Editing a helical minibinder against a GNAT family acetyltransferase

Target, an acetyltransferase (GNAT) family protein or one domain of it: MQGTVRLRKSAGPPGTGSARVTSVQTIRTARADELTEVQRIEVASGAPFREIGMTWVADMPPLPLDVLAAARRAGRVLVTVDPDDRPIAFVVVDLVDGCAHVQQLSVDPAYARQGIGRRLLDAVAERAAGEGLPALTLTTFRSVPWNGPYYARCGFRELVGAEVTPGLVELLAAEAALGLDPADRVAMRRAVG

Starting binder, 63 residues: MEKIIKQIEELEKQIADFKEFAERVEKSGILSPSSAMRLLYLFAHRILSMTKDLLEEIEKEAQ

In silico complex, binder last:
Amino acid sequence: MQGTVRLRKSAGPPGTGSARVTSVQTIRTARADELTEVQRIEVASGAPFREIGMTWVADMPPLPLDVLAAARRAGRVLVTVDPDDRPIAFVVVDLVDGCAHVQQLSVDPAYARQGIGRRLLDAVAERAAGEGLPALTLTTFRSVPWNGPYYARCGFRELVGAEVTPGLVELLAAEAALGLDPADRVAMRRAVG
Amino acid sequence: MEKIIKQIEELEKQIADFKEFAERVEKSGILSPSSAMRLLYLFAHRILSMTKDLLEEIEKEAQ
């Protein structure tokens, strides 16, 4: 189950943004006892999709705990934490076509619009560069404001035609079979280094 | 009744698509086990959701 099928955007506008984060936003790998909280954040981040009538997307199940646990063991789950060391956002990374694929990126709606998602993506890019990977990739809704347009502002560009590599083609095909209109979905890439 | 039959046909298509995907995943090896397992889970969950919708439609028409 690709988090990119479920890339509910971290910077969703409907969140209240009422919760506070200090000027220091710490990013670290997730602990084993935080994975149910990661699931809660993923589910909560789906709420904006319901508000625009995309109920099926909002109701998608979160990443299963076994998938999260395996990704965590591999060092591929990063969290942003508040001053009390509690997760408020996360990213899950997989390897697709030799690139760091953003499987899921979610920000707790209470912390929306504070640059948290962008900083997580920057952290993934830094790690990808250190691992010798050429880019970040993802699939997302082309026109949902907190998806395609958001990722474009974060340095991703849309891939077209032959630029869509075999693993991304398979992910997009699976999304279409799951009922996501392929006209609404896009693969995107951000070069690192 | 027309709506129920349409929903059954949509469910049949979804099950066929799920089977085709599962066969491709087994054969190709393009996707990581993590990616494959998450997608298989989503297909199964979608079939459950569609079946729930069908039951609700049947209950409405029984009224």

The binder's two helices and connecting loop lay across a largely nonpolar site. One side was formed by the target's helical residues Glu170, Leu171, Ala174, Ala177 and Leu178, the other by its Trp56 and the loop from Pro61 to Pro64. Target Glu42 and Asp94 offered acidic partners, and the target's N-terminus lay close by. All structures and binding effects described here were computed, not measured.

The first candidate, R38I, was predicted to bind less tightly than the starting design. Arg38, in the binder's second helix, had formed a salt bridge with target Glu42, made a backbone hydrogen bond to target Met1, and rested against that residue, Gln2 and Leu63. Isoleucine touched target Thr4 and Val67 instead, which apparently did not repay the loss. The start remained the working design.

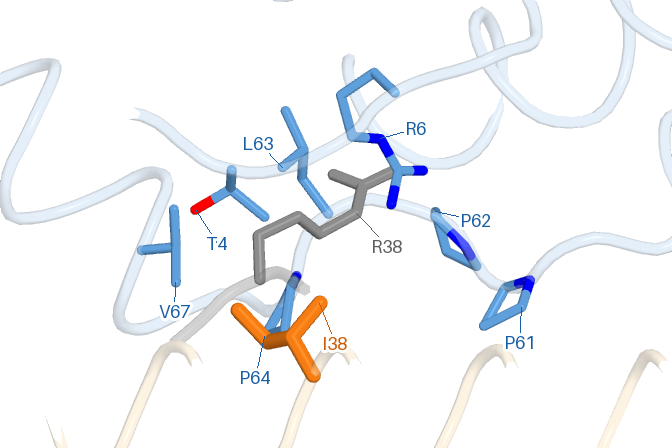
R38I near target Thr4, Leu63 and Val67, with the old side chain gray, the new one orange and target residues blue, as in all close-ups. In every panel, a dashed line is a polar contact in that particular model; the text goes by what most predictions agree on, which may be fewer bonds.

The predicted affinity of R46E came out far behind the working design. Further along the second helix, Arg46 had lain against target Trp56 and Leu178 and donated a hydrogen bond to the Leu178 backbone. Glutamate is shorter, oppositely charged and unable to donate that bond. The candidate had no reliable placement on the target and was dropped.

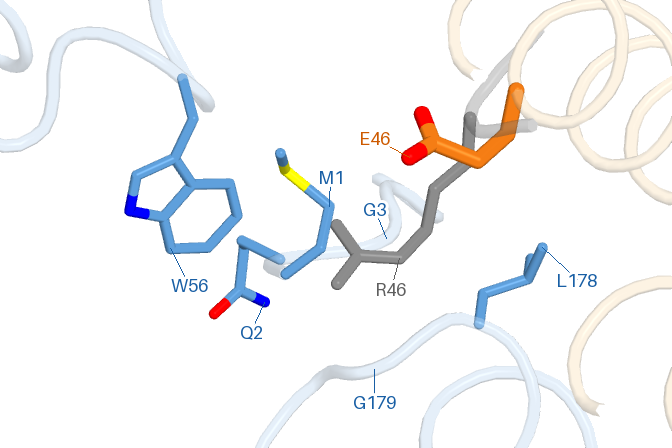
R46E with target Trp56, Leu178 and Gly179.

For F21V/R46D, the computed result was a large loss of binding, again without a trustworthy pose. Phe21, in the binder's first helix, had covered target Ala174, and valine offered less surface for that job. Aspartate put another acid at position 46, which might have been enough by itself, but the effects could not be separated. Neither edit was kept.

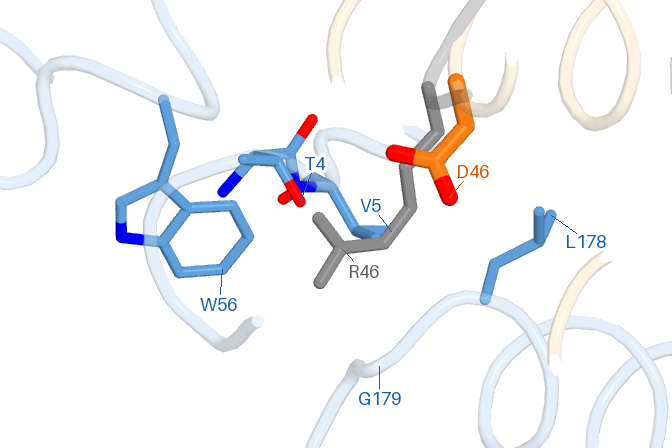
R46D with target Trp56, Leu178 and Gly179.

With L42A, the modelled interface bound worse. Leu42, in the second helix, had reached target Met1, Val5, Pro61 and Leu178, whereas alanine kept only Met1 and Leu178. Binder Tyr41 also left target Pro61, and the salt bridge from binder Arg38 broke, although Arg38 and Phe43 found new nonpolar contacts. A methyl group seemed too small to span the site, so leucine stayed.

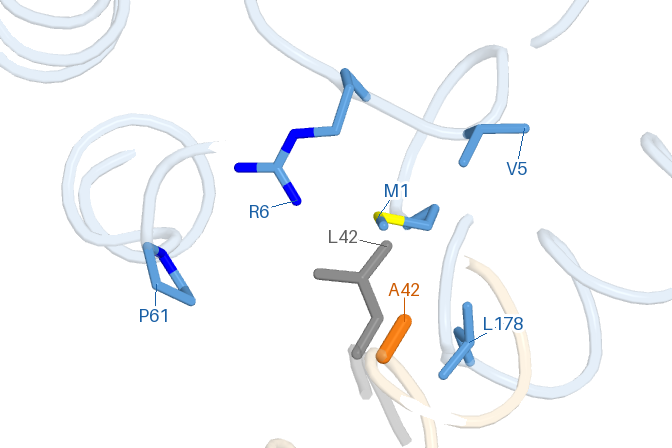
L42A with target Met1, Val5, Pro61 and Leu178.

L42V lowered predicted affinity as well. Valine held target Leu178 and picked up Leu7, but gave up Met1, Val5 and Pro61. Since both shorter side chains lost Pro61, the position probably needed leucine's reach as well as its nonpolar character. The working design was unchanged.

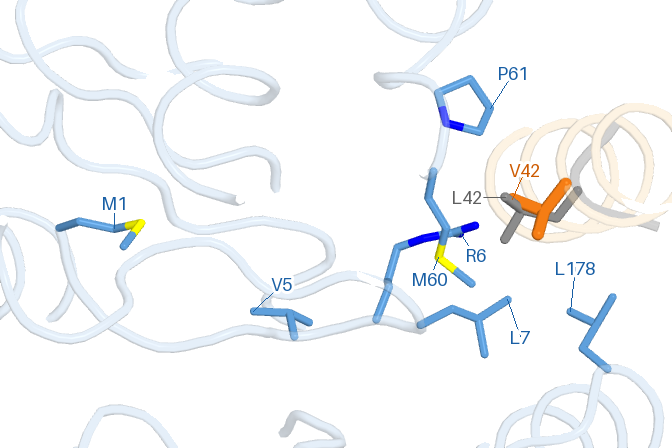
L42V with target Leu7, Pro61 and Leu178.

R46Y was expected to weaken binding sharply. Tyrosine might in principle stack against target Trp56, but no dependable pose emerged, and the edit was discarded. Because a neutral ring failed along with the acids, negative charge could not be the whole explanation. Arginine's combination of length, flexibility and positive charge probably mattered.

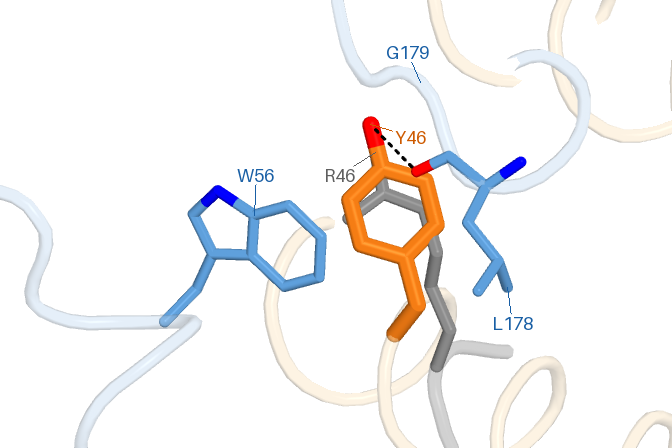
R46Y with target Trp56, Leu178 and Gly179.

The S28T candidate was predicted to bind more tightly than the working design. Neither serine nor threonine at this position, near the end of the first helix, touched the target consistently. Nearby, binder Ile30 gained a contact with target Glu170, so the added methyl may have adjusted the loop. L42V had produced that contact too, however, and the contacts did not really explain the gain. S28T was carried forward.

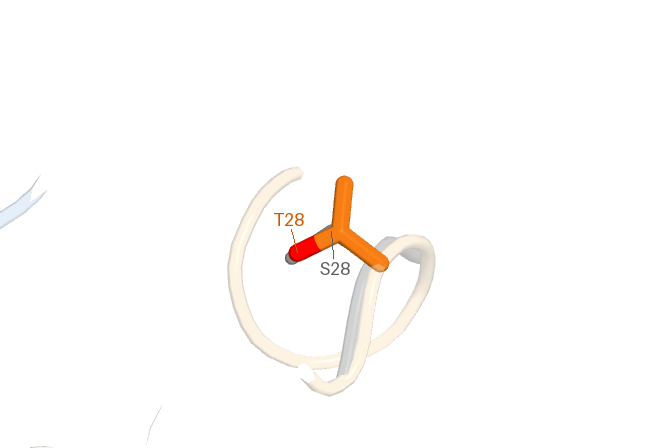
S28T, with no target residue close enough to be drawn.

The computed affinity of D17N/H45F came out ahead. In the first helix, Asp17 had only grazed target Ala177, while asparagine settled against it and hydrogen bonded to its backbone. An amide can donate to a backbone carbonyl, which a carboxylate cannot. In the second helix, His45 had touched target Pro61, and phenylalanine covered both Pro61 and Asp59, its nonpolar ring a natural partner for proline. Binder Arg46 lost its packing and hydrogen bond with target Leu178, so these were apparently dispensable here. Both edits entered the working design, their separate shares unknown.

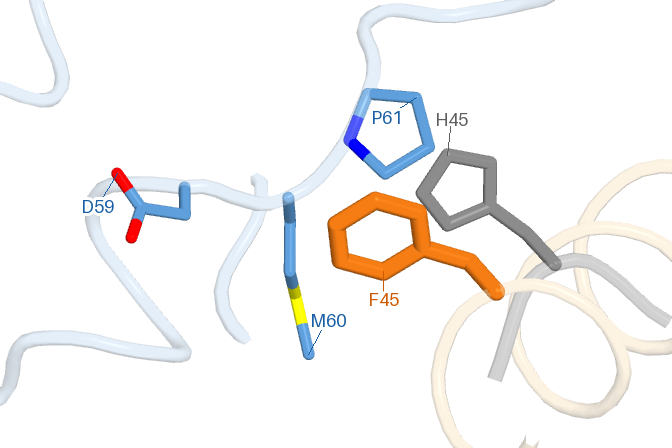
H45F with target Asp59, Met60 and Pro61.

For S35V/R38I, the predicted result was rough parity with the working design. Ser35, early in the second helix, had hydrogen bonded to target Asp94, which valine could only lean against, and binder Ser32 lost its bond to Asp94 too. Arg38 had by now sat close to the like-charged target Arg6 while still pairing with Glu42. Isoleucine removed both interactions and nestled among target Leu63, Val67 and Gln103. With smaller gains and losses elsewhere, new packing seemed to balance the lost polar bonds. The pair was not adopted.

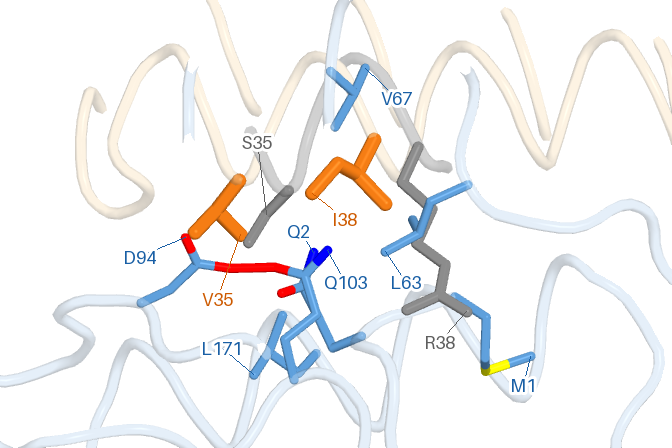
S35V/R38I with target Leu63, Val67, Asp94 and Gln103.

With Q14M, the modelled interface bound better. Gln14, in the first helix, had hydrogen bonded to the backbone of target Ala177. Methionine gave up that bond and lay against target Leu178. A flexible nonpolar chain suits a leucine surface, and covering it was plausibly worth more than a hydrogen bond that water could also supply. Q14M joined the working design.

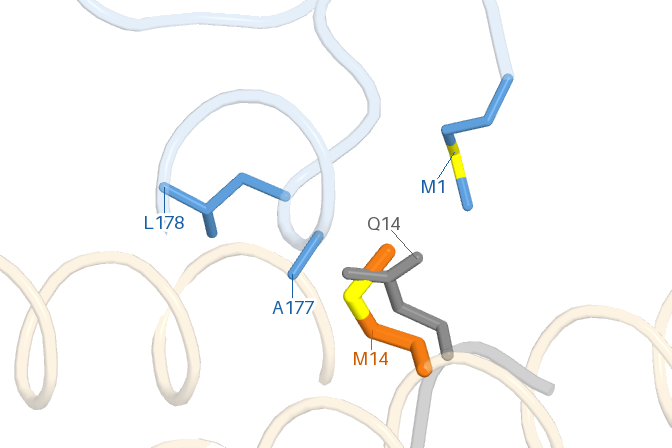
Q14M with target Met1, Ala177 and Leu178.

R38I/L42V cut predicted affinity severely, and the binder shifted on the target. Ile38 traded target Glu42 and Leu63 for Thr4 and Val67, while Val42 traded target Pro61 for Met60 and kept Leu178. The binder's loop lost its hold, with Leu31 leaving target Glu170 and Leu171, and Ser32 leaving Asp94. New contacts with the target's N-terminal stretch and Trp56 did not compensate. Each edit had been unfavorable alone, and together they seemed to unseat the second helix. Both were rejected.

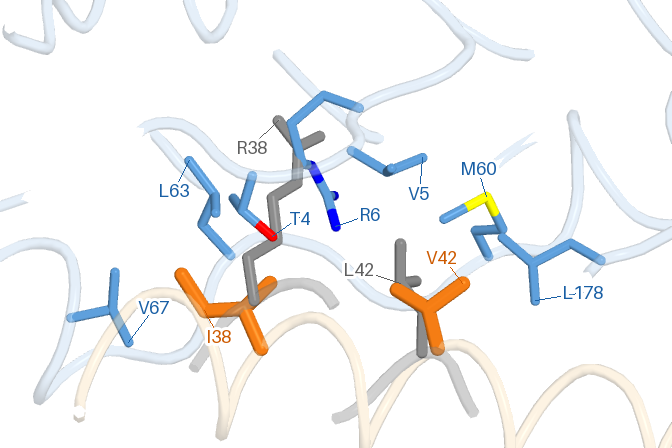
R38I/L42V with target Thr4, Met60, Val67 and Leu178.

S35V/R38I, now on the design carrying Met14, was expected to leave binding about as it was. Val35 again lay against target Asp94, and Ile38 against target Leu63, Val67 and Gln103. Binder Ser32 and Ser34 lost their hydrogen bonds to target Asp94 and Gln103, and binder Leu42 left Pro61. In return, binder Ile30, Leu31 and Arg46 gained contacts with target Pro166, Gly167 and Leu178, respectively. The exchange again appeared even, and the working design stood.

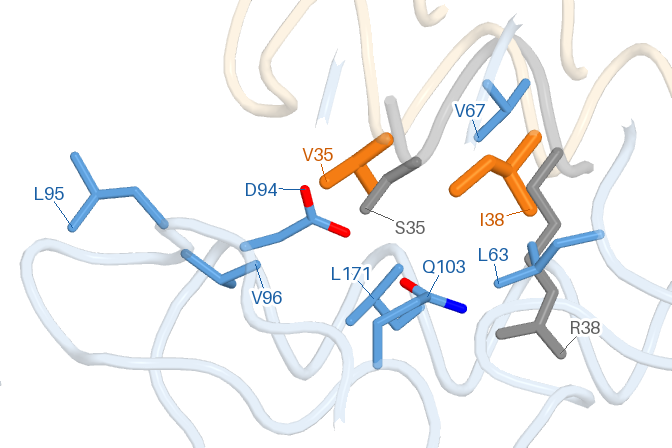
S35V/R38I with target Leu63, Val67, Asp94, Gln103 and Leu171.

S35V alone was predicted to bind less tightly than the working design. The hydrogen bonds from binder positions 32, 34 and 35 all disappeared, leaving a nonpolar side chain against the carboxylate of target Asp94. The binder's loop still gained target Pro166 and Gly167, and Arg38 moved clear of target Arg6, but this was not enough. Comparison with the preceding candidate suggested that Ile38 had offset the cost of Val35, even though R38I alone had hurt the starting design. Ser35 was retained.

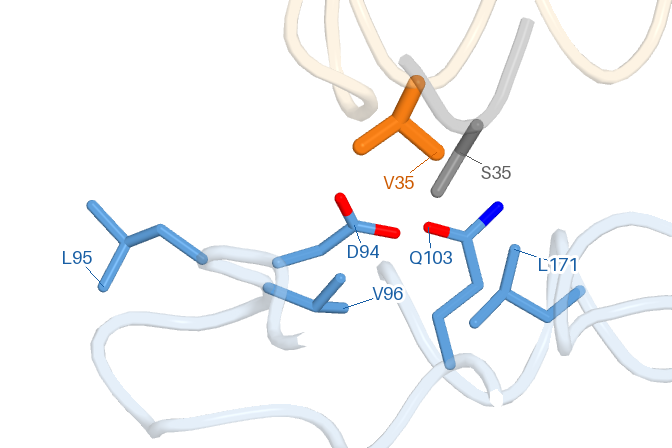
S35V with target Asp94, Gln103 and Leu171.

The predicted affinity of E57Q came out about even. Neither glutamate nor glutamine, near the far end of the second helix, made a lasting contact with the target, so removing the charge probably had little to act on. The edit was not kept.

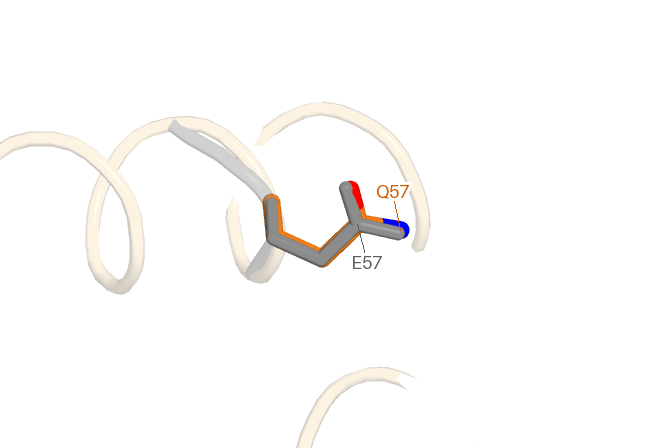
E57Q, with no target residue near enough to be shown.

For M14S, the computed result was a large loss relative to the working design. Methionine had covered target Leu178, whereas serine made no persistent contact, and added packing between binder Arg24 and target Glu170 did not make up for it. Glutamine had at least reached the target, so position 14 seemed to need length, preferably nonpolar. Met14 stayed.

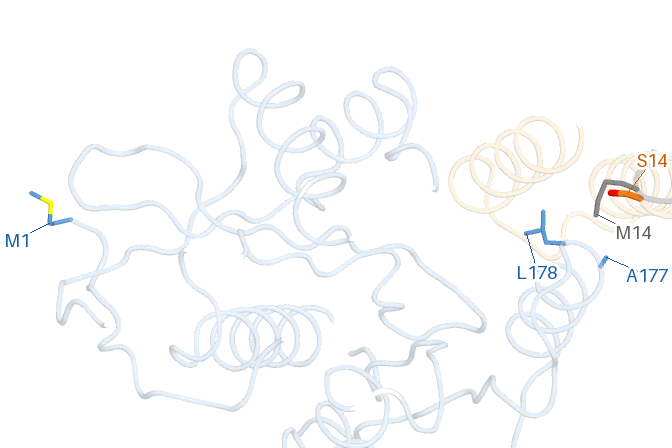
M14S with target Met1, Ala177 and Leu178.

The best design carried Q14M/D17N/S28T/H45F. It had a confidently modelled interface and was predicted to bind far better than the start.

Final sequence: MEKIIKQIEELEKMIANFKEFAERVEKTGILSPSSAMRLLYLFAFRILSMTKDLLEEIEKEAQ

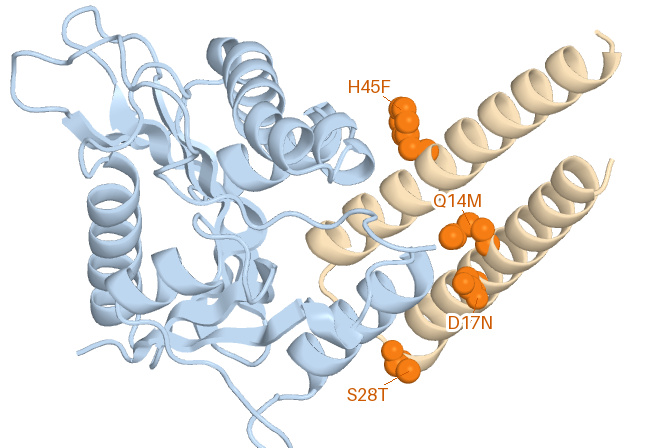
The final complex, with the target pale blue, the binder pale orange and side chains that differ from the start as orange spheres.

Overall, the predictions favored a binder that covered target Leu178 and Pro61 with nonpolar side chains of sufficient reach: methionine at binder position 14 and leucine at 42. Arginine at 46, against target Trp56, was preferred over every replacement tried. Asn17, bonding to the target Ala177 backbone, and Phe45, on target Pro61, were favored as a pair, and Thr28 helped for unclear reasons. Binder Phe21, Leu31, Leu39, Tyr41 and Phe43 supplied further packing, and Arg24 paired with target Glu170, though none was tested alone.

At the polar end of the site, the predictions favored the binder's serines at 32, 34 and 35 bonding to target Asp94 and Gln103, with Arg38 paired to target Glu42. Val35 with Ile38 was a comparable alternative, but only together. The changes they disfavored were small side chains at 14 or 42, an acid or tyrosine at 46, and a nonpolar replacement at 35 or 38 on its own.